# Tuning a minibinder against a BfiI DNA binding domain-containing protein

The target was a metal-independent restriction enzyme BfiI DNA binding domain-containing protein from Gammaproteobacteria.

Target sequence, possibly a single domain: MYNQQLSTLIVSLVDTDTNRIMANPGEDAGKGSQYIWLSKDTLDFFPPLDQKNDREKVAEYTLINLNYVDLNEIREERVTYEADNNMDVRLGTGRLRYRKIAQPGDLACITRTGVKEYQLRIIQQGSASYDLLKAKATTSIGHKGKKFGFLDNETFFQII

Starting binder sequence: MDFSGLSKAERKKKRKELKAIYEREQRELNRRMDKLLAAYAAHKKANGGKPLAPEKHETFMRMGASLAATAYRYSDLIEELEEMEEADEQ

Co-folded model of the target and the binder:
């Protein structure tokens, strides 16, 4: 059985994931929270939601250590479940704002390396590994054309 | 996808039947994809982690692109069925 704890989530990015990444400072497009939108089907890939915001009685998010591999930075980020809205999962990726490293059609590869330890890589269209990794992102996330899939870490690291 | 002439009940039944077919095909394509990627990874490992010869790399890329295109077509067909279901529920 494929163990999701030792796997990489591969997700295709769309406009709403990348508008702030591609924006310039001062543009309206760069305002708001930067996150990657995910399916609720990815909740088991992340740690249990054990944190509450100030206004909720139930746990709504968890914290992970996210290694932005492309930036050589590690930050604590939230994984939030929006149960009352679109029932989506949001991975905070604020360090990507303005960095222009991801545009629509690129892949985000989110690798779980420990209980709360994750790595983030952007795989750009045209890169050597793009077509092979995109081939695993076949499960639809809603009606927006966004897709995701999982790959074991050993295979993933041989491909990149 | 053309459901013209079908009642609401007939459309629901047809959507369920087609979705089951598309999901089965998608599972088979994903299984083939897993085998292809495992083979690619095994060749890379046997080559000491170094890039494969360009011709061999291109062969894997072409095979992967073909499987991906087919898998994406089934994903799109499933999305169409889900959109039709939402429309019928309105």
């Amino acid at each position: 059985m494929y163990n999701q704890q030792l796997s990489t989530l591969i997700v295709s990015l769309v406009d709403t994931d990348t508008n702030r990444i591609m924006a310039n400072p001062g543009e309206d497009a760069g305002k708001g929270s930067q996150y990657i939108w995910l399916s609720k089907d990815t909740l088991d890939f992340f740690p249990p939601l054990d944190q509450k915001n100030d206004r909720e009685k139930v746990a709504e998010y968890t914290l992970i250590n996210l290694n932005y591999v492309d930036l050589n930075e590690i930050r604590e980020e939230r994984v939030t479940y929006e149960a009352d809205n679109n029932m989506d999962v949001r991975l905070g990726t604020g360090r990507l704002r303005y960095r222009k490293i991801a545009q629509p059609g690129d892949l985000a590869c989110i690798t779980r390396t420990g209980v709360k330890e994750y790595q983030l890589r952007i795989i750009q269209q045209g890169s050597a590994s793009y077509d092979l990794l995109k081939a695993k992102a076949t499960t639809s996330i809603g009606h927006k054309g966004k897709k995701f899939g999982f790959l074991d870490n050993e295979t993933f690291f041989q491909i990149i | 996808m053309d459901f013209s002439g079908l009642s609401k009940a007939e459309r629901k039944k047809k959507r369920k039947e087609l979705k089951a077919i598309y999901e089965r095909e998608q599972r088979e394509l994903n299984r083939r994809m897993d085998k292809l990627l495992a083979a690619y990874a095994a060749h890379k490992k046997a080559n000491g982690g170094k890039p494969l010869a360009p011709e061999k790399h291109e062969t894997f890329m072409r095979m992967g692109a073909s499987l991906a295109a087919t898998a994406y077509r089934y994903s799109d067909l499933i999305e169409e069925l889900e959109e039709m279901e939402e429309a019928d529920e309105q």

All structures and binding outcomes described here were computed, and none was measured.

## 1. E79D

E79D came out behind the starting design in the prediction. Binder E79, on helix 2, had formed a hydrogen bond with target S140 and a salt bridge with target K147. Aspartate has the same charge but less reach, which may have mattered in this setting, although the mutant could not be placed reliably. The starting design remained the template, the best design so far.

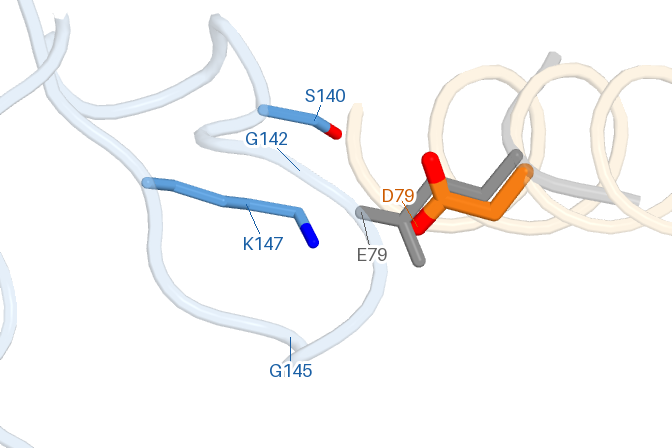
E79D near target S140 and K147, with the old side chain gray, the new one orange and target residues blue. Only one of the repeated predictions is pictured each time, with dashes for its possible hydrogen bonds; the text follows the consensus of the predictions, so the two can differ.

## 2. M33V

With M33V, the modelled interaction got stronger. On helix 1, binder M33 had rested against target A135, whereas valine met both A135 and K136. Binder L36 also gained contact with target L132, and binder H57 with target A128. The compact side chain may have let the helices settle better against the target. This mutant became the template.

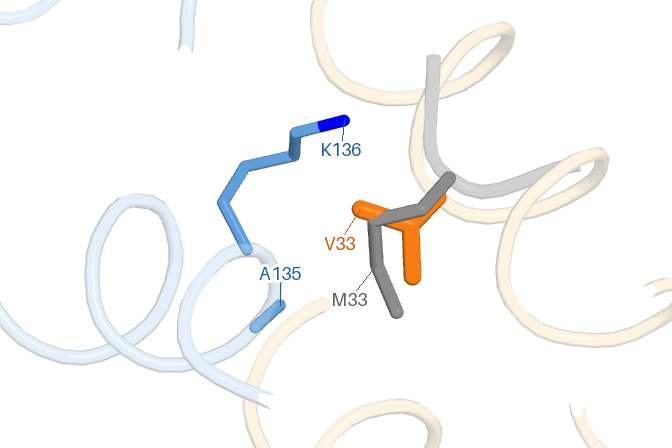
M33V beside target A135 and K136.

## 3. N30H/L37K

N30H/L37K was expected to be a far weaker binder than the template. Binder N30 had hydrogen-bonded to target T138, while binder L37 sat among target L132, K136, L151 and I159. A charge in that largely hydrophobic patch was probably costly, but there was no dependable structure, and histidine may have contributed.

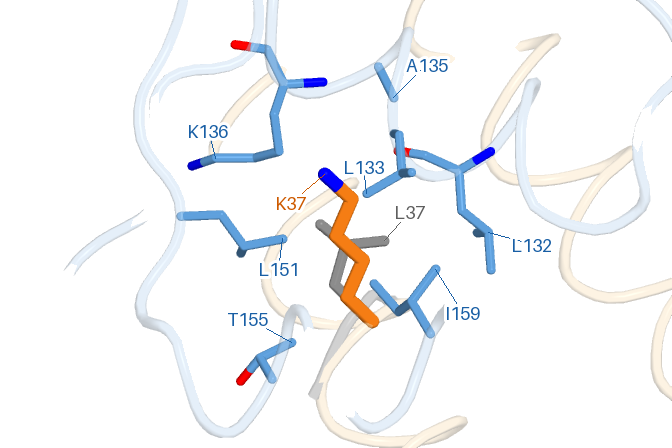
L37K among target L132, K136, L151 and I159.

## 4. A41E/K45E

The pair A41E/K45E fell far behind in the prediction. Binder A41 had fitted against target T155 and Q158, and binder K45 had paired with target E154. The mutant's position was uncertain, but plausibly one glutamate crowded a small space while the other turned attraction into repulsion.

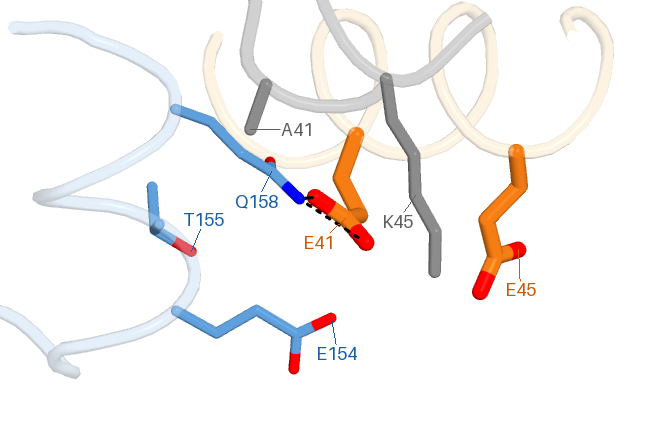
A41E/K45E with target E154, T155 and Q158.

## 5. N30Y/S75Y

N30Y/S75Y made the modelled interaction much weaker. Binder N30 had hydrogen-bonded to target T138, and binder S75 to the T138 backbone and to target S140 and K147. No convincing complex emerged, perhaps because aromatic rings could not fit where small polar groups had approached closely.

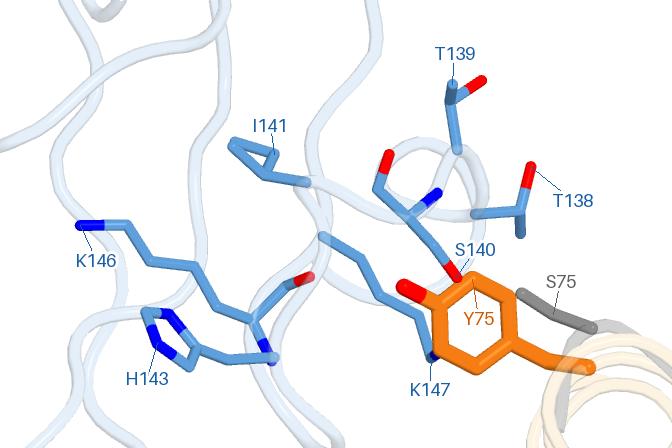
S75Y near target T138, S140 and K147.

## 6. Y40S

For Y40S, the prediction was weaker binding. The ring of binder Y40 had covered target L132 and I159; serine instead hydrogen-bonded to target Q158. The binder shifted, gaining helix 2 contacts around target D131 while its N30 and V33 lost theirs. The new bonds apparently did not repay the lost hydrophobic packing.

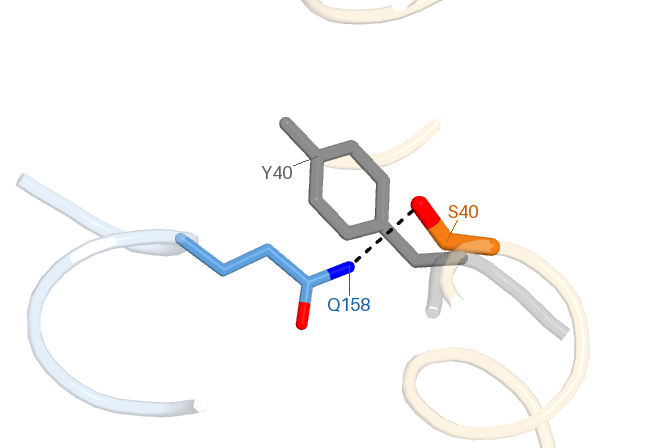
Y40S beside target Q158, with the old binder overlaid on the new pose.

## 7. L36F/F60V/A65V

The mutant L36F/F60V/A65V came out far behind in the prediction. Binder L36 had leaned on target L132, which binder F60 only grazed, and binder A65 had touched target D131. All three changes preserved hydrophobicity but altered size, suggesting a problem of shape. Without a trustworthy structure, the contacts could not settle the cause.

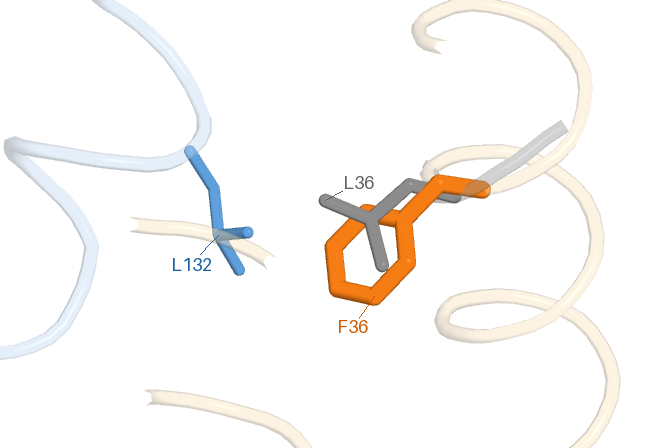
L36F next to target L132.

## 8. G64E/E79Q

With G64E/E79Q, a much weaker binder was expected. Binder G64 had lain just off target D131, L132 and A135, and binder E79 now only skimmed the target around S140 and K147. Glutamate at 64 may have brought bulk and negative charge too near D131, while glutamine removed a charge near target lysines. The new contacts could not be assigned.

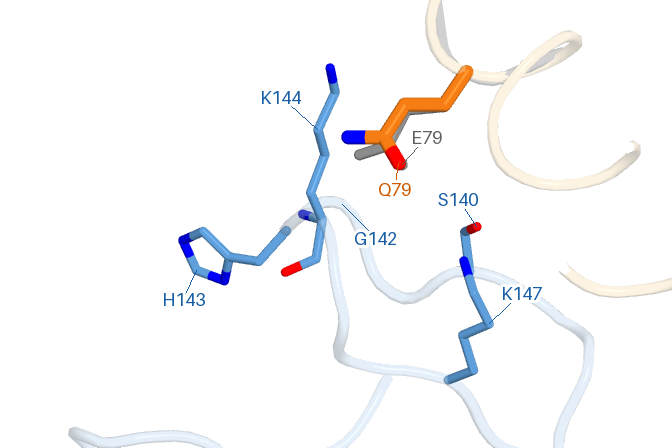
E79Q near target S140, H143, K144 and K147.

## 9. Y40K

Y40K weakened the modelled interaction. Lysine hydrogen-bonded to the backbone of target Q158 but gave up tyrosine's contacts with target L132 and I159. Again the binder moved and its V33 lost its packing. Two quite different polar replacements had now fared alike, suggesting that the ring's broad surface was what mattered.

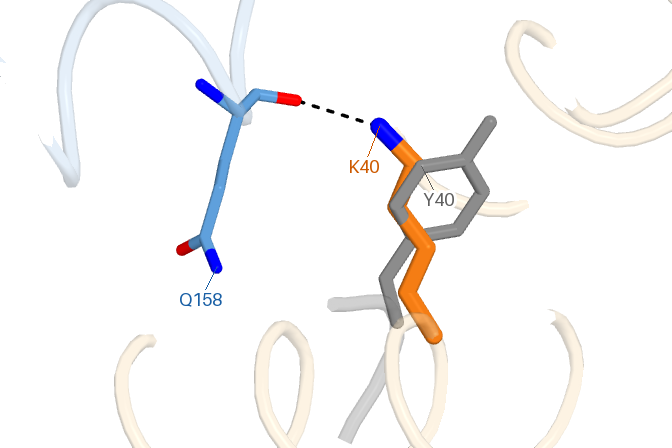
Y40K beside target Q158, with the old binder overlaid on the new pose.

## 10. D34N/L37E

D34N/L37E trailed the template by a wide margin in the prediction. Asparagine removed the charge that had paired binder D34 with target K136, and glutamate replaced the leucine facing the target's hydrophobic patch. No reliable arrangement was found. Either charge at binder position 37 had now accompanied a large loss, though neither was tested alone.

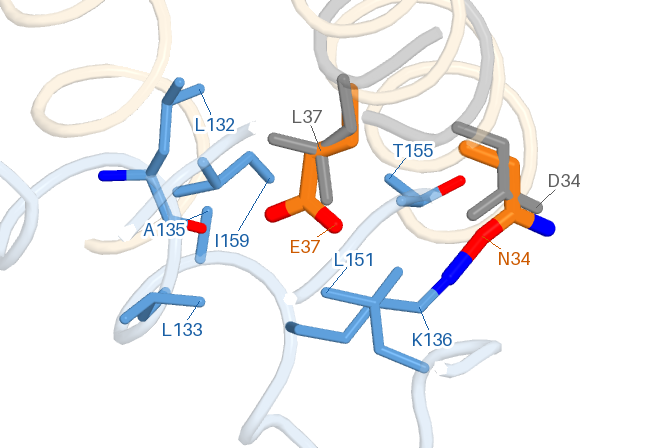
D34N/L37E with target L132, K136, L151 and I159.

## 11. H57I/S75H/D76Y

The modelled interaction of H57I/S75H/D76Y was far weaker. Each original residue had made a polar contact: binder H57 with the backbone of target A128, binder S75 with target T138, S140 and K147, and binder D76 through a salt bridge to K147. Losing these partners while adding bulk probably explained why the mutant found no clear position.

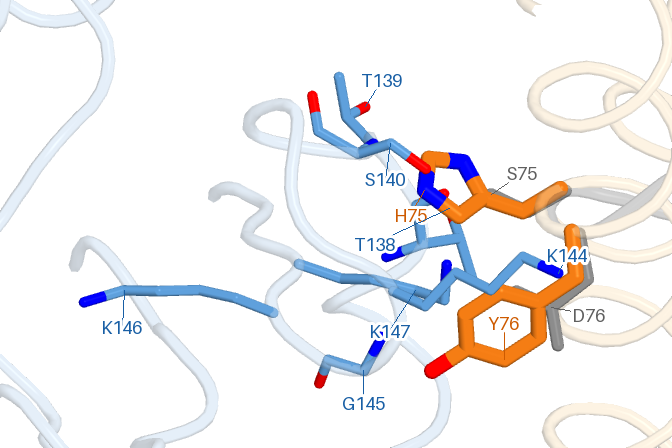
S75H/D76Y near target T138, S140 and K147.

## 12. Y72G

Y72G was expected to be a weaker binder. Binder Y72 had nestled against target K134, A137, T138 and K147, and hydrogen-bonded to the A137 backbone. Glycine kept only a glancing contact with K147. Lysines have long hydrocarbon stems, so even this polar-looking site seemed to favor a ring.

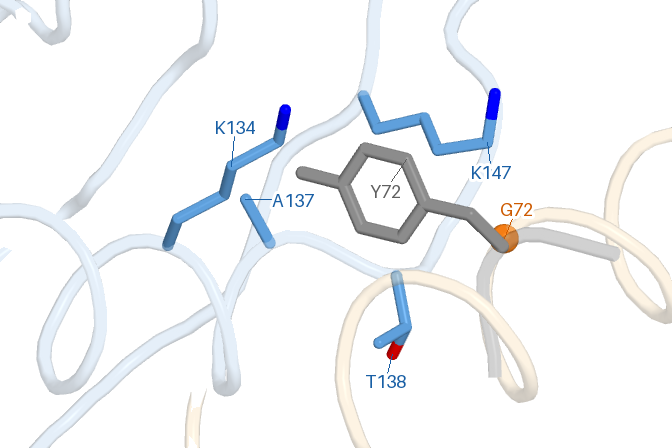
Y72G among target K134, A137, T138 and K147.

## 13. F60K/D76R

In the prediction, F60K/D76R landed far behind. Binder F60 had only brushed target L132, but binder D76 had formed a salt bridge with target K147. Arginine would be expected to repel that lysine, and losing phenylalanine might have disturbed the binder's own packing. The complex was too uncertain to confirm either idea.

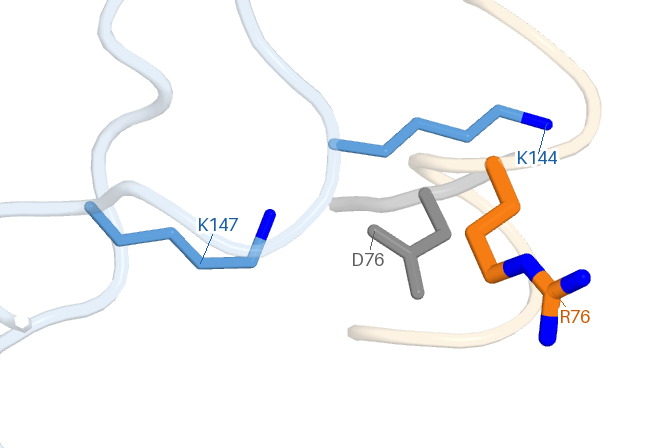
D76R near target K144 and K147.

## 14. V33M/Y72M

V33M/Y72M gave a weaker modelled interaction. The restored binder M33 still touched target A135 and K136, so reaching K136 was not unique to valine, but binder L36 and H57 lost the packing gained in mutant 2. Binder M72 made no lasting contact where tyrosine had fitted. Both changes may have contributed, and the template still carried only M33V.

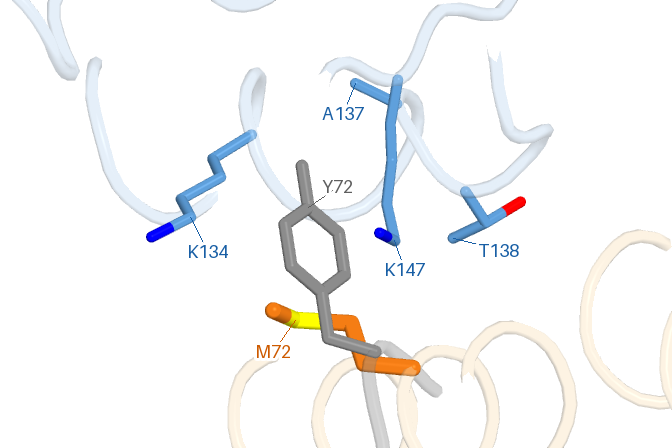
Y72M with target K134, A137, T138 and K147.

## 15. G64A/A65V/E79D

The mutant G64A/A65V/E79D came out far ahead in the prediction. Binder A64 pressed against target L132, which glycine had scarcely reached, and binder V65 kept the contact with target D131. Binder D79 replaced glutamate's loose approach with a hydrogen bond to target S140 and a salt bridge to target K147. Binder L36 and M61, meanwhile, let go of L132.

Modest added bulk may have improved the fit of helix 2, but no single change could be credited. E79D alone had hurt the starting design, and A65V had belonged to a losing mutant, so context evidently mattered. All three changes joined M33V in the template.

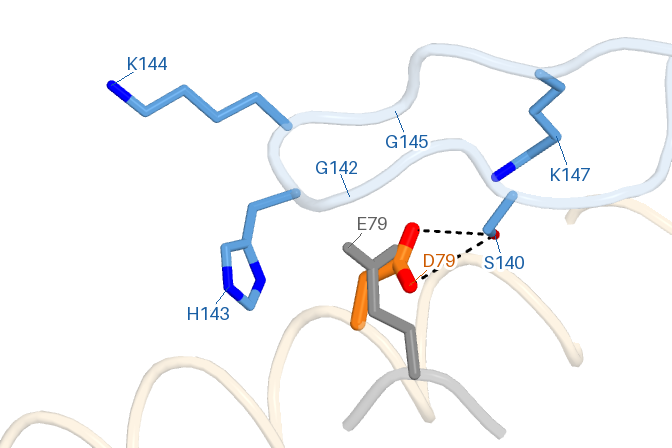
E79D with target S140, H143, K144 and K147.

## 16. K14L/Y72F

K14L/Y72F was expected to be a stronger binder than the new template. Binder position 14 had no stable target contact before or after. Binder F72 stayed against target K134, T138 and K147 but lost tyrosine's contacts with target A137, and binder D79 lost its salt bridge. The hydroxyl thus appeared dispensable, although the contacts did not explain the gain. Both changes were carried forward.

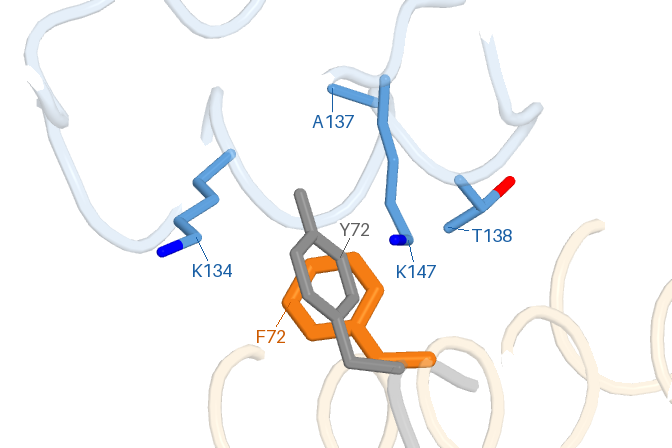
Y72F among target K134, A137, T138 and K147.

## 17. E83V

With E83V, the modelled interaction got weaker. Binder E83 had lightly touched target H143 and K144, and valine only brushed H143. Hydrogen bonds around target T138 were rearranged, with binder N30 and S75 losing theirs and binder Y22 gaining one. A negative charge near this basic target loop may have helped even without a salt bridge.

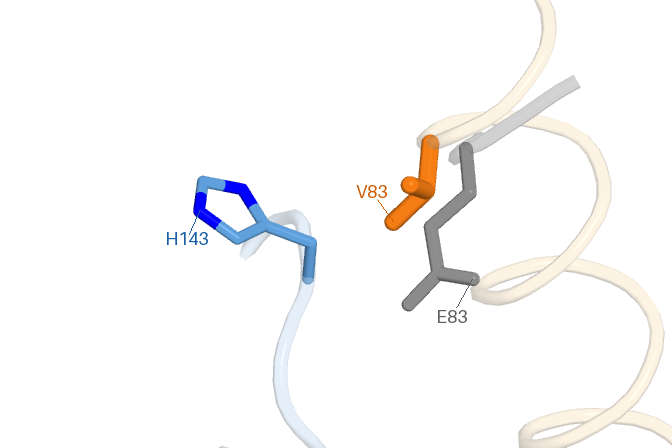
E83V beside target H143, with the old binder overlaid on the new pose.

## 18. M61R

M61R came out about level in the prediction. Arginine kept methionine's contact with target D131 and added a salt bridge to it. Around target T138, binder Y22 and Q26 gained contacts while binder A71 and S75 lost them. These trades, or the cost of stripping water from charged groups, may have cancelled the benefit. The template was kept.

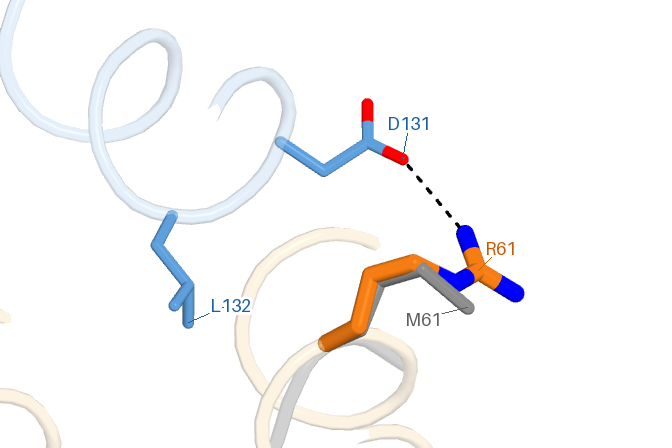
M61R next to target D131 and L132.

## The final design and what the target favored

The best design was mutant 16, carrying K14L/M33V/G64A/A65V/Y72F/E79D. It was predicted to bind far more strongly than the starting design, and its interface was modelled with confidence.

Final binder sequence: MDFSGLSKAERKKLRKELKAIYEREQRELNRRVDKLLAAYAAHKKANGGKPLAPEKHETFMRMAVSLAATAFRYSDLIDELEEMEEADEQ

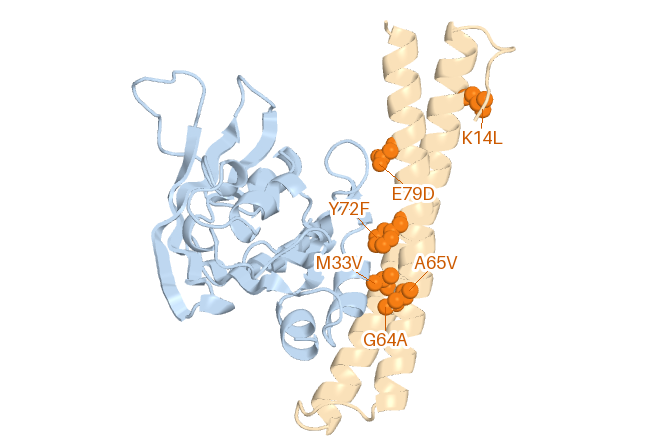
The whole final complex, with the target pale blue, the binder pale orange and side chains that differ from the start as orange spheres.

On binder helix 1, the predictions favored hydrophobic side chains: compact V33 against target A135 and K136, and L37 and aromatic Y40 over target L132 and I159. On helix 2, they favored a ring at 72 between target K134, T138 and K147, and the combination of small nonpolar A64 and V65 with D79, which hydrogen-bonded to target S140.

Around these, the favored designs kept binder N30 and S75 small and polar near target T138, and binder A41 small. They also matched charges, with binder D34 facing target K136, binder K45 facing target E154, binder D76 facing target K147, and binder E83 near target K144.

The predictions argued against removing the rings at binder positions 40 and 72. They also disfavored charge at 37 or 64, bulk at 30, 41 or 75, and reversed salt bridges, although those warnings came from mutants with several changes at once.